The target is a phasin protein from Ferrimonas.

Target sequence: MLNDMKQQFEDGLQRTIDNQVKLSEMNIKFATEAASRNSDYLTDIVKSSTEASKSLAECKTPMQLLDKQTELATELRTKAEAYVKANVDALTSFTQSLSDLSTAAWQVPAAPAAPRRKTKGAE

Starting binder: MSEEEARRRARRFIVRSLRSAIRQLRALLRAKKRGKRGNPRGAVAAIAAAFQAPPEEEEDEDVTEEEVEELAEEAESLLEEIRSA

Here is the predicted structure of the unmutated complex.
Amino acid sequence: MLNDMKQQFEDGLQRTIDNQVKLSEMNIKFATEAASRNSDYLTDIVKSSTEASKSLAECKTPMQLLDKQTELATELRTKAEAYVKANVDALTSFTQSLSDLSTAAWQVPAAPAAPRRKTKGAE
Amino acid sequence: MSEEEARRRARRFIVRSLRSAIRQLRALLRAKKRGKRGNPRGAVAAIAAAFQAPPEEEEDEDVTEEEVEELAEEAESLLEEIRSA
Repeated sequence: MLNDMKQQFEDGLQRTIDNQVKLSEMNIKFATEAASRNSDYLTDIVKSSTEASKSLAECKTPMQLLDKQTELATELRTKAEAYVKANVDALTSFTQSLSDLSTAAWQVPAAPAAPRRKTKGAE
Repeated sequence: MSEEEARRRARRFIVRSLRSAIRQLRALLRAKKRGKRGNPRGAVAAIAAAFQAPPEEEEDEDVTEEEVEELAEEAESLLEEIRSA
């Protein structure tokens, strides 16, 4: 009897710790993946800008220079849009995972249902 | 528009792109170093501050090809440092 109450307390404490560990792991994964996306995005920006700078030396007319600037601006806009979308998608997934963790934390596992006999057993 | 003016405008656009990237790379490097030292709140704060900072307004100044090259080299150096951090 008293051992049962001690065990329930210890089980509740363990579940609380497990949930905190899971939350911590989710935060670390989200931050790590966000940093990786940021690094890749900035790498692409630097590469495109540097290549555009080198291309300017080959331009001879104002129209060629305007075309190169426009090409770079379009390329950077496309990369920024993809980066924003990837960040929004990641945040949406992270928010869903937080919701799932919160929902699971409030649900008590249902006791295993014993097989119920049909009314025939009401004899 | 003259060839010289078109070239200046294109350089200015590239410099703005590189300076923005350099600012963000520096913030990312600081965040990585803070995370390694076990200061994740400081790492998050550094990144957030970099994204909230207003863009620097550039005055109409002549940007030389040498200045563009210096910025590109700085950006590449930061990228290498981040990969090794």

Every structure and outcome here came from comparing computed models, with nothing measured.

## Round 1: F13L, I14Q and S17M

These mutations lay in the binder's first helix. F13 had packed against target Q69, L72, A73 and L76, and I14 against S49, A52, S53 and L56, while S17 hydrogen-bonded to S49. Under the three, predicted affinity fell sharply, so the starting design remained the incumbent, the best so far. No reliable complex emerged, and no single mutation could be blamed.

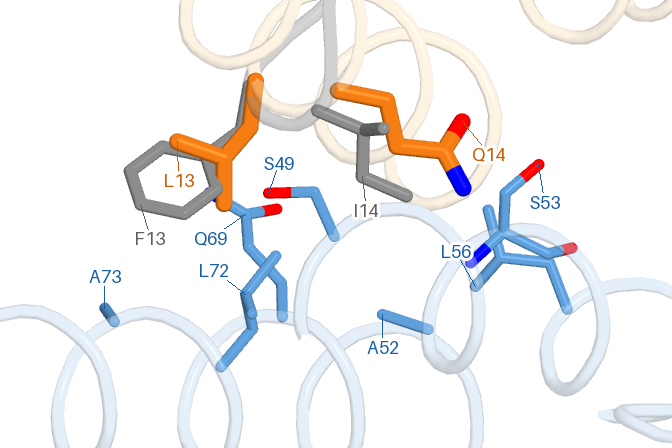
I14Q and F13L laid onto the earlier pose near target S49, L56 and L72, with old side chains gray, new ones orange and target residues blue. Throughout, dashed lines are the polar contacts of just the one model drawn; the text goes by what most predictions agree on, which may be fewer bonds.

## Round 2: E3F

Binder E3 had rested on target P62. For E3F, we expected binding on par with the incumbent's, which stayed. The ring spread over target residues C59 to P62 and L65, and binder E76 reached target V46. However, binder R7 lost its hydrogen bonds to the backbone of target L56 and C59, perhaps cancelling the gains.

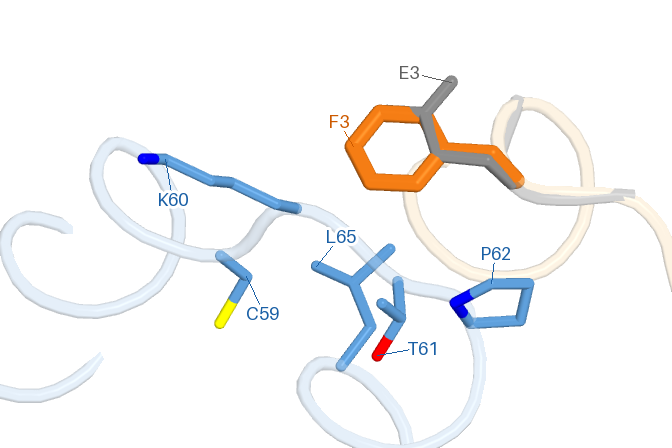
E3F beside target C59, K60, P62 and L65.

## Round 3: L79Y

L79, in the binder's third helix, had packed on target T43 and V46. For L79Y, predicted binding was lower, and the mutation was dropped. Tyrosine kept T43, reached S39 and hydrogen-bonded to D40, but left V46. The new polar contact apparently did not repay the lost hydrophobic one.

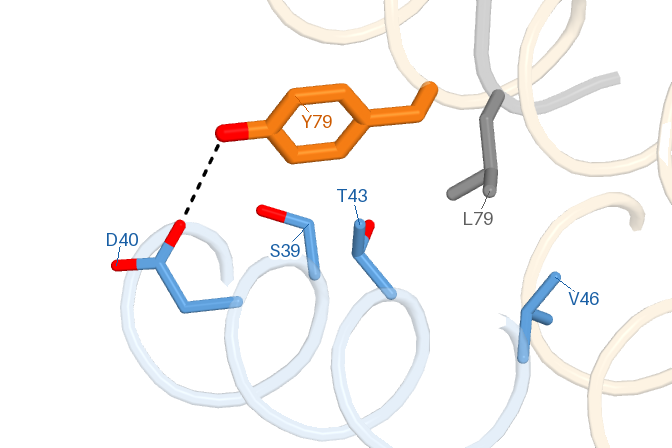
L79Y with target S39, D40, T43 and V46.

## Round 4: A21L, G35M and L79A

Binder A21 had grazed target L42, I45 and V46, G35 had no consistent partner, and L79 lay against T43 and V46. Under this trio, modelled affinity moved far downward, and the incumbent stood. The binding arrangement became uncertain. Crowding at 21 or lost packing at 79 were possible causes, but neither was isolated.

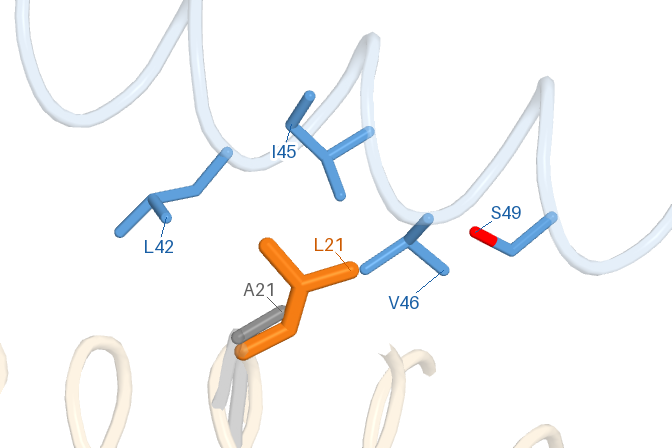
A21L laid onto the earlier pose near target L42, I45 and V46.

## Round 5: L25R

L25, in the binder's first helix, had leaned on target L42. For L25R, we expected much weaker binding than the incumbent's, so leucine stayed. The model found no dependable placement, plausibly because a charged side chain was a poor partner for a hydrophobic one.

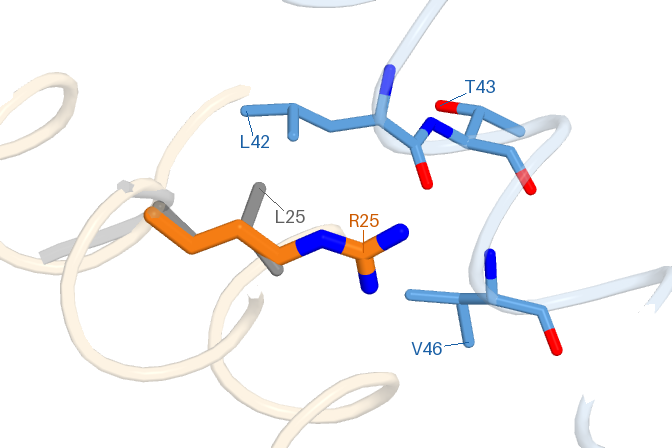
L25R laid onto the earlier pose near target L42, T43 and V46.

## Round 6: I14F

Binder I14 had nestled among target S49, A52, S53 and L56. For I14F, computed binding was far lower, and the variant was discarded. It lacked a convincing pose. Phenylalanine was still hydrophobic, which suggested that this site depended on shape too.

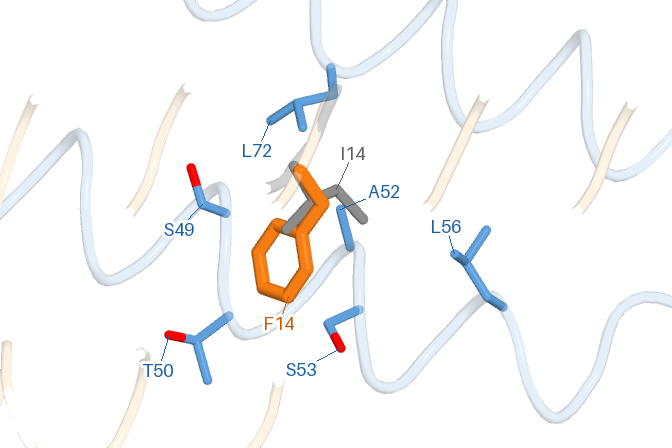
I14F laid onto the earlier pose near target S49, A52, S53 and L56.

## Round 7: A10S

Binder A10 had sat against target L56. Under A10S, predicted affinity dropped steeply, and alanine was retained. The new contacts could not be trusted. Serine added only a hydroxyl, but a polar group may have been costly to bury against leucine.

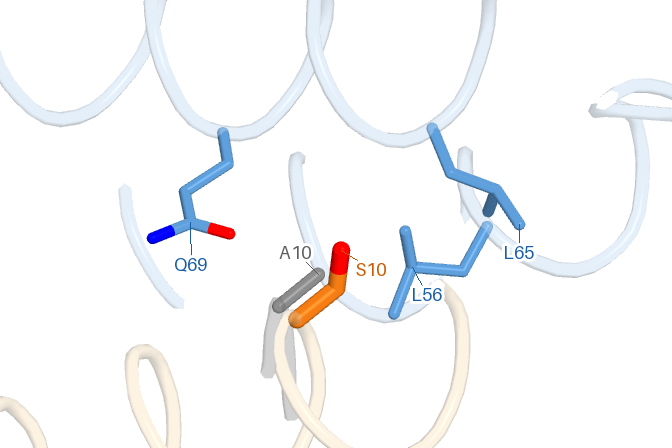
A10S beside target L56, L65 and Q69.

## Round 8: A10Q, Q24M and A75V

Binder A10 had touched target L56, Q24 had touched L42, and A75, in the third helix, V46. For this variant, we expected binding far weaker than the incumbent's, and none of it was kept. No credible complex formed. Another polar residue at 10 was a reasonable suspect, though the other mutations may have contributed.

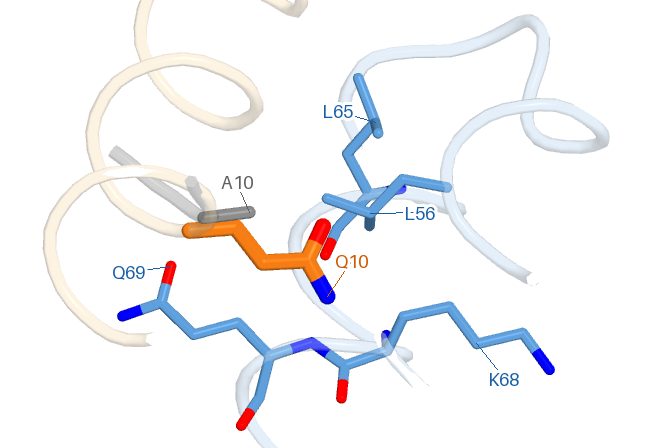
A10Q laid onto the earlier pose near target L56, L65 and Q69.

## Round 9: I14E

This mutation again replaced the binder isoleucine lying against target S49, A52, S53 and L56. For I14E, predicted binding was much lower, leaving the incumbent in place. The pose was unresolved. Glutamate probably both lost isoleucine's fit and brought charge to a largely nonpolar contact.

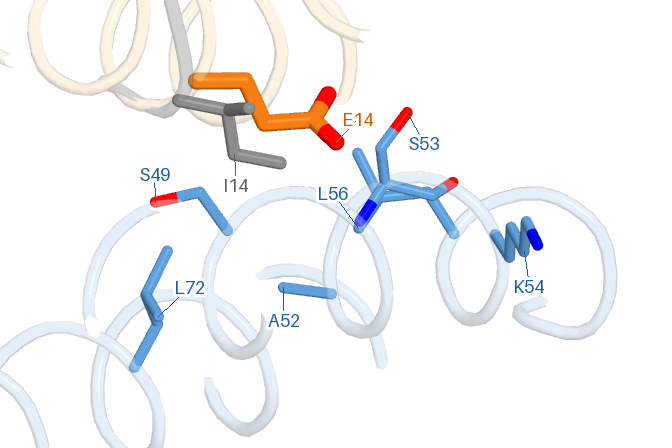
I14E laid onto the earlier pose near target A52, S53 and L56.

## Round 10: F13Y, S17V and L79I

Binder F13 had covered target Q69, L72, A73 and L76, S17 had hydrogen-bonded to S49, and L79 had packed on T43 and V46. Under these mutations, predicted affinity moved upward, and the variant became the incumbent.

Y13 and I79 kept their predecessors' partners, while V17 traded the hydrogen bond for packing on target L76. Extra hydrophobic contact with little added bulk may have helped, but the credit belonged to the set.

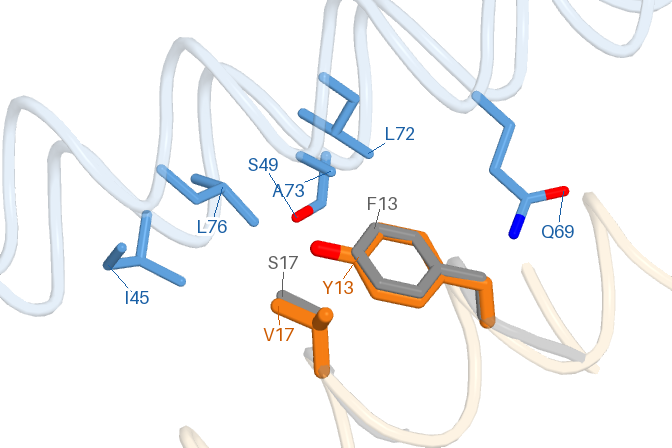
F13Y and S17V among target S49, Q69, L72, A73 and L76.

## Round 11: R7M

Binder R7 had hydrogen-bonded to the backbone of target L56 and C59, where a helix gave way to a loop, and packed on L65. For R7M, we expected far weaker binding than the new incumbent's, so arginine stayed. No firm pose appeared. Methionine offered a long side chain for packing, but could not donate those hydrogen bonds.

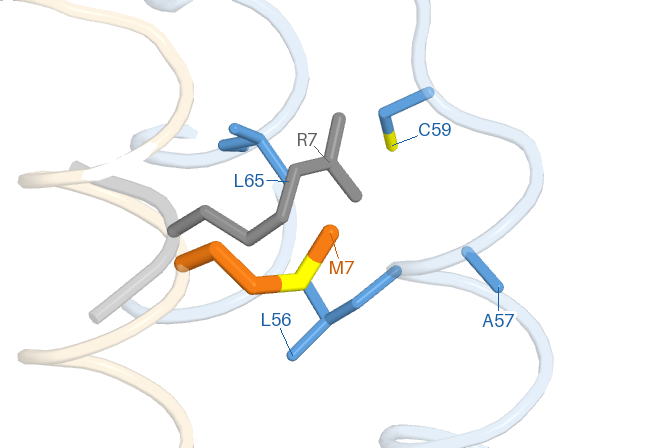
R7M near target L56, C59 and L65.

## Round 12: E3R, I14L and L28A

In the incumbent, E3 met target P62, I14 met A52, S53, L56 and L72, and L28 met A35, N38 and S39. For the triple mutant, modelled binding was far lower, and it was set aside. Its placement was unreliable. Altered branching at 14 or lost bulk at 28 might have mattered, but the effects were inseparable.

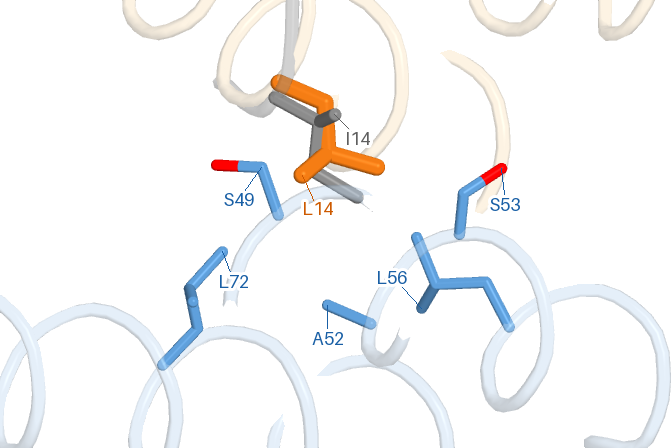
I14L among target A52, S53, L56 and L72.

## Round 13: E3G

Binder E3 still rested on target P62. Under E3G, predicted affinity hardly moved, and the incumbent was unchanged. Glycine only brushed target P62 and L65. With a large ring and no side chain both tolerated, this position seemed to contribute little.

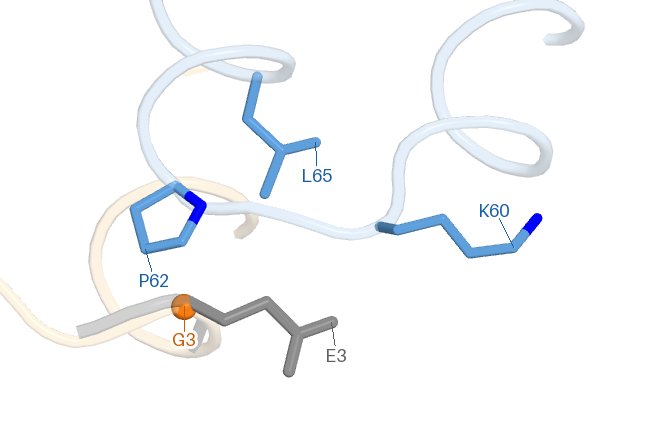
E3G near target K60, P62 and L65.

## Round 14: R7K

Binder R7 had linked to the backbone of target L56 and C59 while lying along L65. For R7K, we expected binding well below the incumbent's, and the mutation was not adopted. The complex was poorly defined despite the preserved charge. Arginine's reach and broad guanidinium group probably mattered, although round 2 had lost its hydrogen bonds without a net penalty.

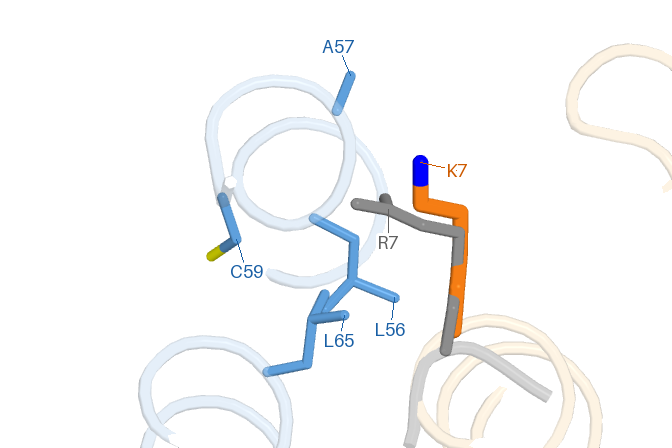
R7K near target L56, C59 and L65.

## Round 15: E76V

E76, in the binder's third helix, had only skimmed target V46 and T50. For E76V, computed binding was far lower, so glutamate remained. No trustworthy pose resulted, and such faint contacts did not explain the loss. Valine's weaker preference for helices was one possibility.

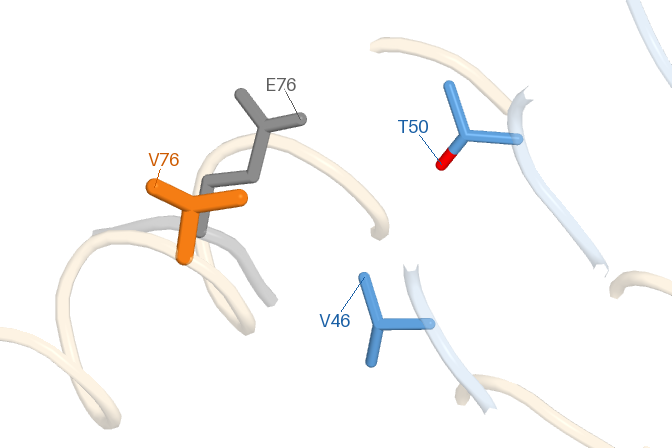
E76V beside target V46 and T50.

## Round 16: G35L

G35, in the binder's first helix, had made no lasting target contact. Under G35L, predicted affinity rose, and the variant became the incumbent. Leucine packed on target A31. In the binder's second helix, P40 also gained target I28, and V44 gained F30 and A31. The mutation seemed to extend the hydrophobic interface and perhaps steadied the neighbouring helix. Methionine here had been tried only alongside other mutations, so leucine was not necessarily unique.

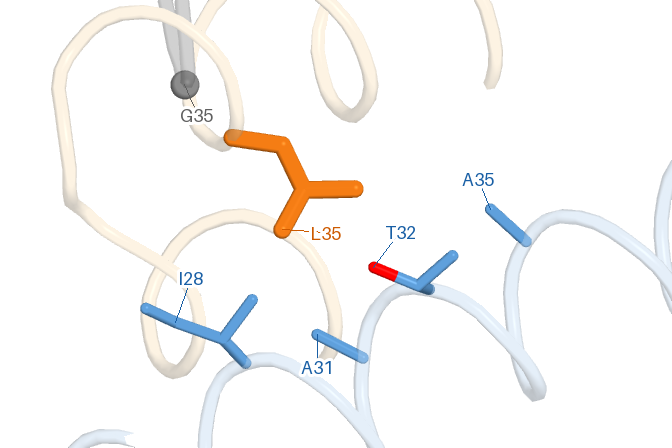
G35L near target I28, A31, T32 and A35.

## What the predictions favor

The best design carried F13Y, S17V, G35L and L79I. It had a confidently modelled interface and was predicted to bind far better than the start.

Final binder: MSEEEARRRARRYIVRVLRSAIRQLRALLRAKKRLKRGNPRGAVAAIAAAFQAPPEEEEDEDVTEEEVEELAEEAESLIEEIRSA

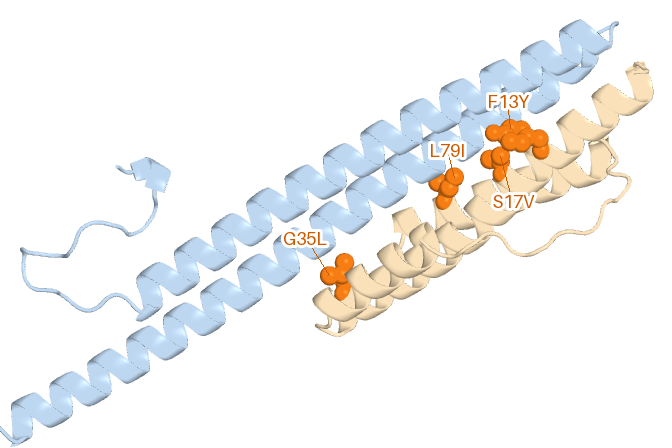
The final complex, with the target pale blue, the binder pale orange and side chains that differ from the start as orange spheres.

The predictions favored a long, mostly hydrophobic contact along the target's helices. At one end, they preferred binder R7 against the backbone of target L56 and C59, with small, nonpolar A10 and branched I14 against L56. Aromatic Y13 on target L72 and A73, V17 on L76, and I79 on T43 and V46 were favored as a group.

Farther along, they favored leucine at binder 25 against target L42, and at binder 35 against A31. Binder P40, V44, I47 and F51 added packing in the final model, though none was mutated. Binder position 3 tolerated both phenylalanine and glycine.

The models argued against polar residues at binder 10, charge or a ring at 14, arginine at 25, tyrosine at 79 and valine at 76. Even conservative swaps such as R7K and A10S carried large predicted costs, whereas the one single mutation predicted to help placed a hydrophobic side chain where there had been none.